The binder, a nanobody, covered a helical surface of EspC, an excreted virulence factor of the type VII (ESX) secretion system from Streptomyces sp. Ag109_O5-10. This surface ran from an arginine-rich patch, past an exposed histidine, to a cluster of acidic residues. All structures and effects described here came from a structure prediction model, and real binding may differ.

Target sequence: MDMSSREIRMPLGEIVAVLQDLNEFVVSLDRLGSRQAAGTADEHTVVKFIADWDVARRLARARHVISVALDAQLSEEDNAEIDALCDQGHFYGTDGATSPSTDQSG

Starting nanobody: QVQLQESGGGLEQPGGSLRLSCATSGVVFEIDIVGWYRQAPGKQRELVATFDDFRPPKYADFVEGRFTISRDNAKNTVYLQMNGLRPEDTAVYYCHARAWLEGSIRAYHYWGQGTQVTVSS

The two are predicted to dock like this:
């Protein structure tokens, strides 16, 4: 499959809803970072934001919208190729987990 | 792995009702769509109903308001309430789930073994 020439259509309303969620998280995380640097947030502020703003479920929705569009418009073989092209995920754990590095792009 | 087991099929008269059940197991994964499909002999499998976590439920046109999909999270079970049954509803009904596996950037599709629904003519 030629990834550079392939287009996936998504309903505009769903795109806008996902964009609104992502923008709220980007802006809110930027503000939380500034508050931590200024000493106006404590060590649990980010955890509380994630819980109170339902961040996990809103991100799951964003992933769902993209994934369903791929299912509907790509063959099973093409979707398997996409999964195979991506590295194993870097998932945060409770201890010892390795974070992604900028030197590991690609 | 997600495993699906249908039950509740059987023989019914026109205008009658059946409730299909689909038990899901291996629920350590995220399941974001569940649904019911059917296949009559010599025909292709076709969508009946889907329950999507993030979108309104969807029904095939032939359902015409007669069937309702629902989910009981406490029992990890998906239902299809079938009312106003017709002979053309005769088919094997399959439960479907769309689920995420750890480490994949895609979801995978799982199918049950099927339950027979027969509506006498």
């Amino acid at each position: 499959m030629d990834m550079s020439s392939r287009e996936i259509r998504m309903p505009l309303g769903e795109i806008v809803a996902v964009l609104q969620d992502l923008n709220e998280f980007v802006v809110s995380l930027d503000r939380l970072g500034s508050r931590q640097a200024a000493g106006t947030a404590d060590e649990h502020t980010v955890v509380k934001f994630i819980a109170d703003w339902d961040v996990a479920r809103r991100l799951a929705r964003a992933r769902h919208v993209i994934s369903v569009a791929l299912d509907a418009q790509l063959s099973e073989e093409d979707n398997a190729e996409i999964d195979a092209l991506c590295d194993q995920g870097h998932f945060y754990g409770t201890d010892g987990a390795t974070s992604p590095s900028t030197d590991q792009s690609g | 792995q997600v495993q699906l087991q249908e039950s509740g099929g059987g023989l019914e008269q026109p205008g009658g009702s059946l409730r299909l059940s689909c038990a899901t197991s291996g629920v350590v994964f995220e399941i974001d769509i569940v649904g019911w499909y059917r296949q009559a002999p010599g025909k292709q499998r076709e969508l009946v109903a889907t329950f999507d976590d993030f979108r309104p439920p969807k029904y095939a046109d032939f359902v015409e308001g007669r069937f309702t999909i629902s989910r009981d999270n406490a029992k990890n079970t998906v239902y299809l309430q079938m009312n106003g049954l017709r002979p053309e509803d005769t088919a094997v009904y399959y439960c479907h789930a769309r689920a995420w596996l750890e480490g994949s950037i895609r979801a995978y599709h799982y199918w049950g073994q099927g339950t027979q629904v027969t509506v006498s003519s």

Residues were numbered sequentially along each chain, not by an antibody scheme. The nanobody's CDR1 and CDR2 loops lay mainly against target R57 to H64, while CDR3 extended from target R63 to C86. Every swap was made in the binder, and each mutant was built from and compared with the best design so far, initially the starting nanobody.

## Mutant 1: D32→N and R55→Y

D32 in CDR1 hydrogen-bonded to and rested against target H64, and R55 in CDR2 formed a salt bridge with target E14. Swapping them for asparagine and tyrosine was expected to reduce affinity sharply. The model could not place the mutant reliably. Both swaps removed a charge from a polar contact, but their effects could not be separated.

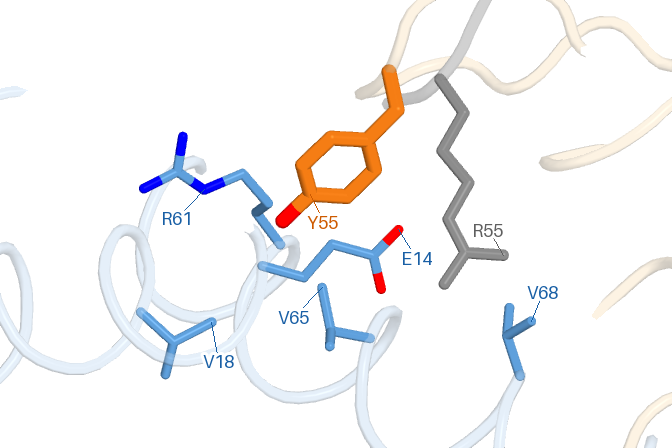
R55→Y near target E14, V18, R61, V65 and V68, with the old side chain in gray, the new one in orange and target residues in blue. Only one of the repeated predictions is pictured each time, with dashes for its possible hydrogen bonds; the text goes by what most predictions agree on, which may be fewer bonds.

## Mutant 2: Y108→K

Y108 in CDR3, which hydrogen-bonded to target D83, became lysine. Predicted affinity was about the same, and the swap was not kept. K108 formed a salt bridge with D83, so one polar contact had probably just replaced another of similar value.

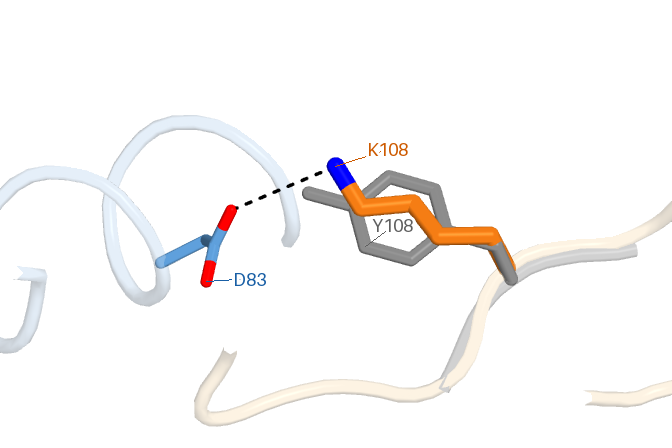
Y108→K beside target D83.

## Mutant 3: R106→S

Serine replaced R106 in CDR3, which paired with target E76 and lay against target N79 and D83. The modelled interface deteriorated severely, leaving no dependable binding pose. Serine is short and neutral, so it presumably lost both the reach and the positive charge that suited this acidic region.

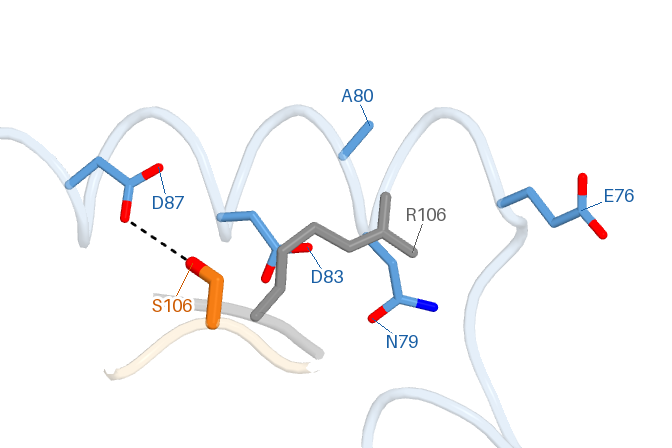
R106→S with target E76, N79, A80, D83 and D87.

## Mutant 4: I33→S and D52→Y

I33 in CDR1 and D52 in CDR2 both touched target H64, and D52 also hydrogen-bonded to it. The predicted effect of swapping them for serine and tyrosine was strongly negative. No convincing complex emerged. Lost nonpolar contact at 33, a bulky ring at 52, or both could have disrupted the fit around the histidine.

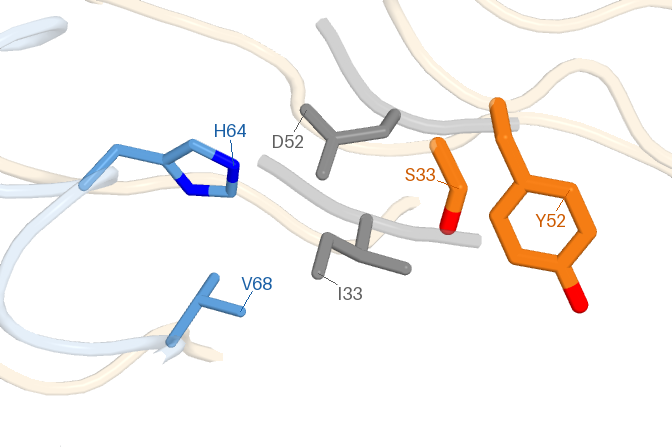
I33→S and D52→Y near target H64 and V68.

## Mutant 5: F54→D and Y108→L

F54 in CDR2 lay across target R57, A60, R61 and H64, while Y108 hydrogen-bonded to target D83. With aspartate and leucine in their places, predicted affinity was far lower. The binder's position became uncertain. Nearby arginines might seem to invite an aspartate, but it lacks the broad face of a phenyl ring. The leucine could also have contributed.

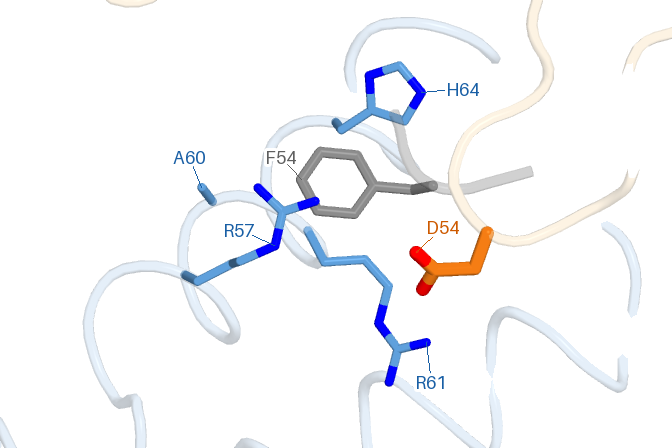
F54→D, laid onto the earlier design's pose, with target R57, A60, R61 and H64.

## Mutant 6: D52→S

This time D52, which touched and hydrogen-bonded to target H64, was changed alone, to serine. The swap was expected to reduce affinity greatly, and the model again found no reliable pose. Serine can form hydrogen bonds, so the result suggested that aspartate's length or charge was needed to engage the histidine.

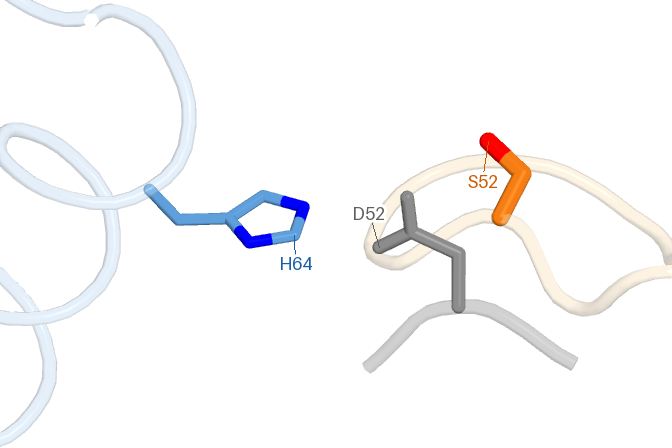
D52→S, laid onto the earlier design's pose, beside target H64.

## Mutant 7: P57→T

Binder P57 in CDR2, which had no persistent contact with the target, became threonine. The modelled interface improved, and this mutant became the best design so far. T57 made no lasting contact either, so contacts did not explain the gain. Releasing proline's backbone constraint may have helped the loop settle.

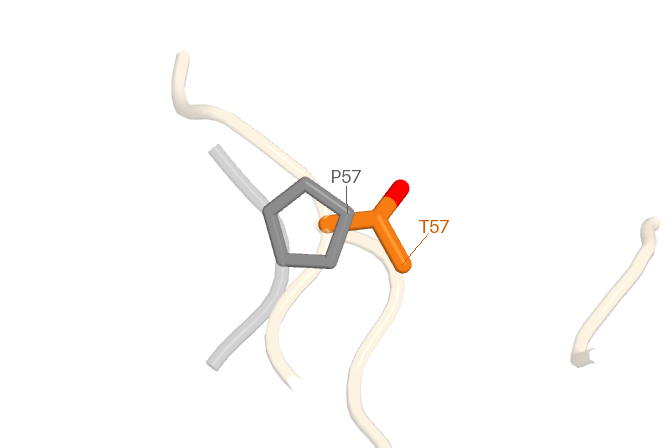
P57→T, with no target residue close enough to be drawn.

## Mutant 8: Y108→F

Phenylalanine at 108 removed the tyrosine hydroxyl from a residue that hydrogen-bonded to target D83. Predicted affinity was higher, and the swap was carried forward alongside P57→T. F108 only grazed D83. As lysine's salt bridge had brought no gain, a polar bond from this position seemed dispensable. The ring may have supported the loop without the cost of stripping water from a hydroxyl, though the contacts did not show this.

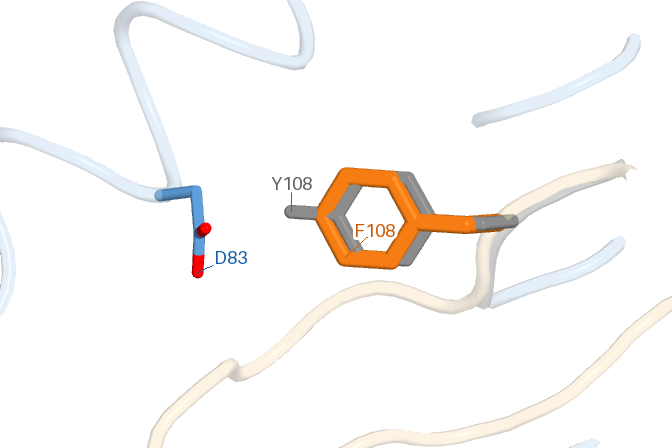
Y108→F beside target D83.

## Mutant 9: I33→T

I33, which rested on target H64, was swapped for the smaller, more polar threonine. The predicted effect was negative. T33 scarcely reached H64, and neighbouring binder D32 also stopped packing against it. Isoleucine's nonpolar bulk probably helped hold this part of CDR1 snugly on the histidine.

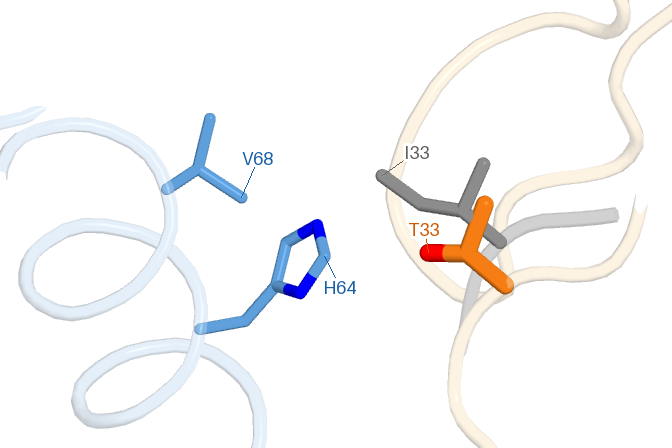
I33→T near target H64 and V68.

## Mutant 10: R55→L

Leucine replaced R55, the salt-bridge partner of target E14. The modelled interface was essentially as good as before, and the swap was not adopted. L55 made only marginal contact with E14, so the bridge apparently added little. Its loss alone was therefore unlikely to explain mutant 1, which left D32→N or the bulk of Y55 as candidates.

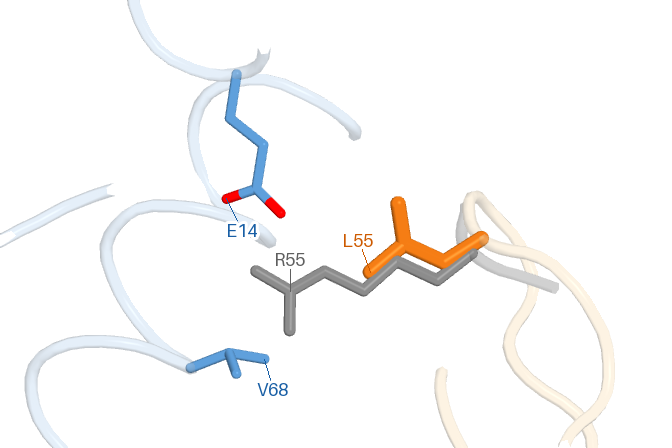
R55→L near target E14 and V68.

## Mutant 11: E30→N

E30 in CDR1 formed a salt bridge with target R63 and was changed to asparagine. No clear change in affinity was expected, so E30 stayed. N30 just brushed R63. Exposed ion pairs compete with water and often contribute little, which may have been the case here.

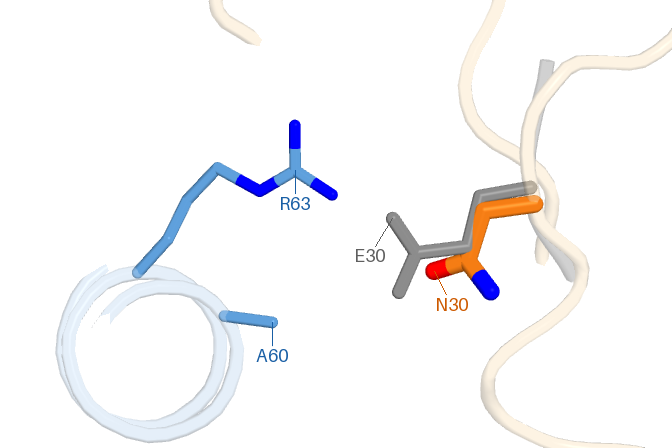
E30→N near target A60 and R63.

## Mutant 12: T57→N and K58→F

Binder T57 and K58 in CDR2, neither in regular contact with the target, became asparagine and phenylalanine. The predicted effect was neutral, and neither swap was kept. The new residues also stayed clear of the target. This fitted the idea that the earlier gain at 57 came from removing proline rather than from threonine itself.

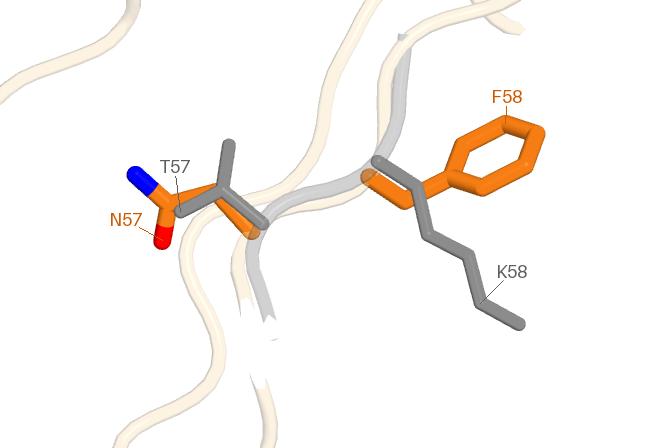
T57→N and K58→F, with no target residue close enough to be drawn.

## Mutant 13: I105→L

I105 in CDR3 touched target D83 and C86 and made a backbone hydrogen bond to D83. Swapping it for leucine left predicted affinity roughly unchanged, and isoleucine was retained. L105 kept the backbone bond and the C86 contact but no longer packed against D83, and binder S104 lost its hydrogen bond to D83. The surviving contacts were apparently sufficient.

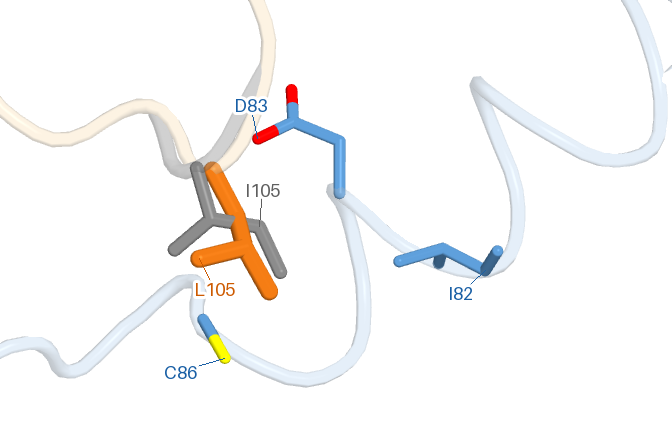
I105→L with target I82, D83 and C86.

## Mutant 14: D52→P and F108→I

D52 hydrogen-bonded to target H64, and F108 lightly touched target D83. With proline and isoleucine at these positions, the modelled interface deteriorated drastically, and no trustworthy pose remained. Proline's side chain cannot hydrogen-bond, and mutant 6 had shown how sensitive position 52 was. D52→P was thus the likelier cause, although F108→I was not tested alone.

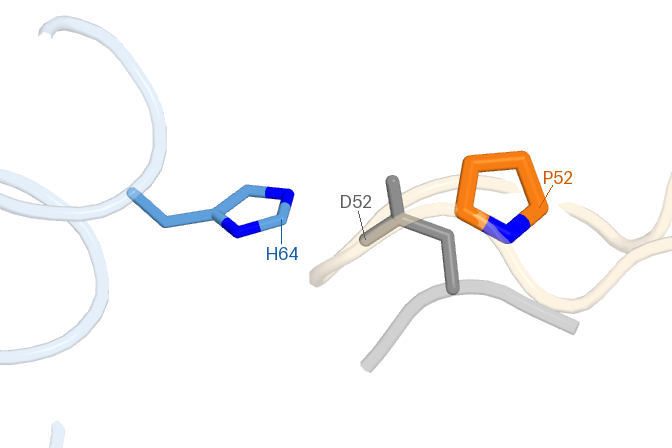
D52→P, laid onto the earlier design's pose, beside target H64.

## Mutant 15: F54→M

Methionine replaced F54, whose ring spanned target R57, A60, R61 and H64. Predicted affinity was much lower. M54 reached only R61 and H64, and binder D53 lost its backbone hydrogen bond to target R57. Nonpolar character alone seemed insufficient: a flat, rigid ring probably covered this patch better and steadied the adjacent backbone.

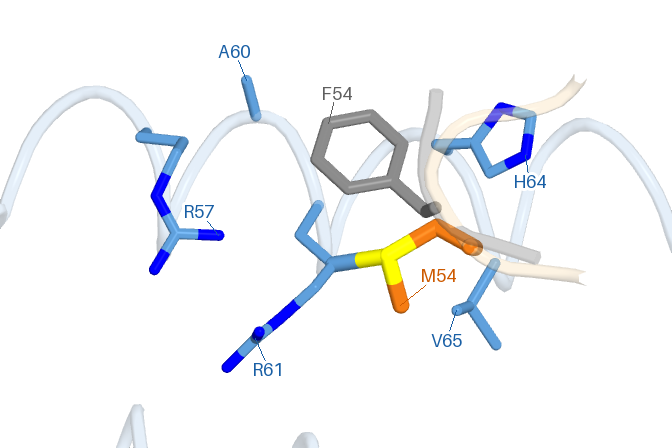
F54→M with target R57, A60, R61, H64 and V65.

## Mutant 16: F54→Y and S104→N

Tyrosine replaced F54 on target R57, A60, R61 and H64, and asparagine replaced S104 in CDR3, which hydrogen-bonded to target D83. The pair was expected to reduce affinity. Y54 preserved the ring's contacts, whereas N104 had no consistent partner on the target. The lost bond was a plausible cause, but mutant 13 had tolerated that loss, so a penalty from tyrosine's hydroxyl also remained possible.

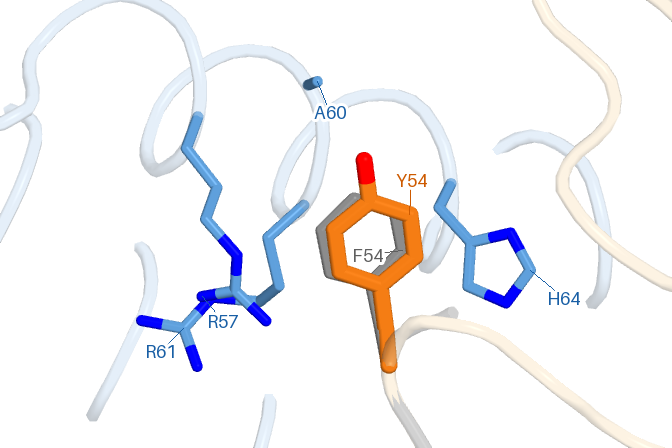
F54→Y with target R57, A60, R61 and H64.

## Mutant 17: D53→K and R98→K

D53 in CDR2 made a backbone hydrogen bond to target R57. R98 in CDR3 hydrogen-bonded to the side chain and backbone of target S67, lay against S67 and V68, and paired with target D71. When both became lysine, the predicted effect was strongly negative.

K53 hardly touched target R57, and K98 kept only a hydrogen bond to S67 and the D71 salt bridge. Binder I105 also lost its backbone bond to target D83. Lysine at 53 may have been repelled by the target's arginines, while at 98 it lacked arginine's broad, multiply bonding tip. Either could have driven the loss.

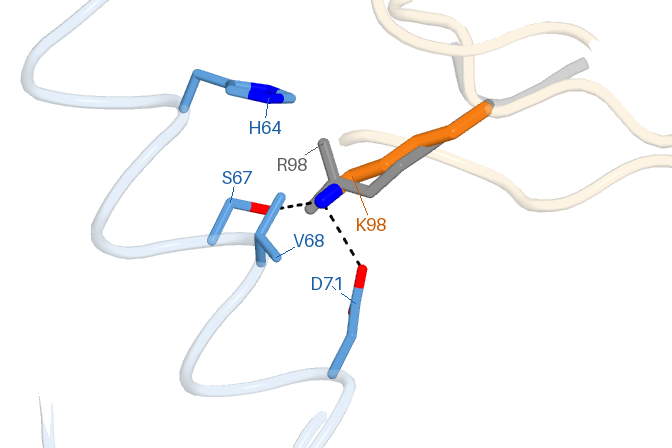
R98→K with target H64, S67, V68 and D71.

## Mutant 18: F29→L and S104→H

F29 in CDR1, which had no stable target contact, became leucine, and S104, which hydrogen-bonded to target D83, became histidine. Together the swaps were expected to enhance affinity, and both were kept. H104 maintained the hydrogen bond and also pressed against D83, binder R106 gained a backbone hydrogen bond to D83, and L29 stayed off the target. A closer fit of CDR3 was a plausible explanation, but an indirect contribution from L29 could not be excluded.

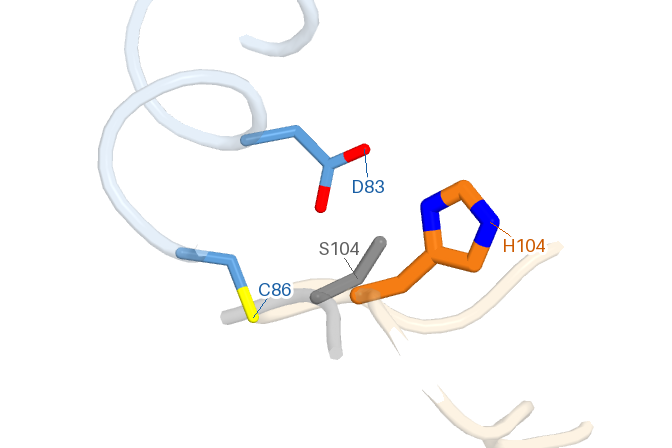
S104→H with target D83 and C86.

## The final design

Mutant 18 was the best design overall, carrying F29→L, P57→T, S104→H and Y108→F. Its interface was confidently modelled, and its predicted affinity was far higher than that of the starting nanobody.

Final sequence: QVQLQESGGGLEQPGGSLRLSCATSGVVLEIDIVGWYRQAPGKQRELVATFDDFRPTKYADFVEGRFTISRDNAKNTVYLQMNGLRPEDTAVYYCHARAWLEGHIRAFHYWGQGTQVTVSS

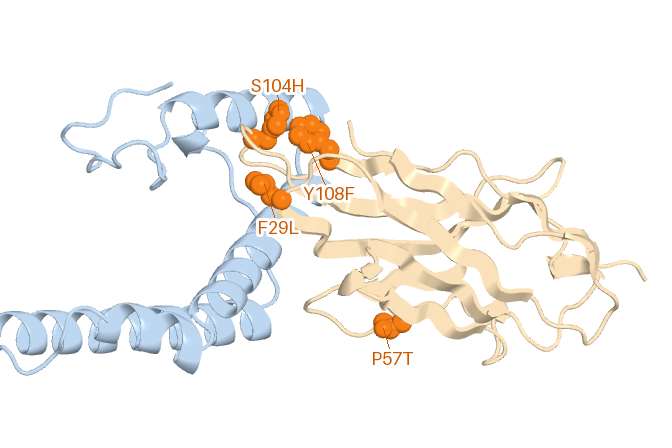
The whole final complex, with the target in pale blue, the binder in pale orange and the side chains that differ from the start as orange spheres.

## What the predictions favored

Around target H64, the predictions favored aspartate at binder 52, a bulky nonpolar residue such as isoleucine at 33, and phenylalanine at 54 to cover target R57, A60, R61 and H64. On the acidic side, they favored a long, positive arginine at binder 106, which finally paired with target D71 and E76. Isoleucine or leucine suited binder 105, against target C86.

The best design also kept binder D32, D53 and R98 and gained H104 against target D83, although these were tested only in pairs of swaps. Binder W100, on target R63 and S67, and H109, bonded to target D71, were never varied. Phenylalanine was preferred to tyrosine or lysine at binder 108, and threonine to proline at 57, so useful swaps did not always add contacts.

The salt bridges from binder 30 and 55 each appeared dispensable. The changes to avoid, on these predictions, were replacing D52, shrinking I33 to a polar residue, removing the ring at 54, and cutting R106 down to a short neutral side chain.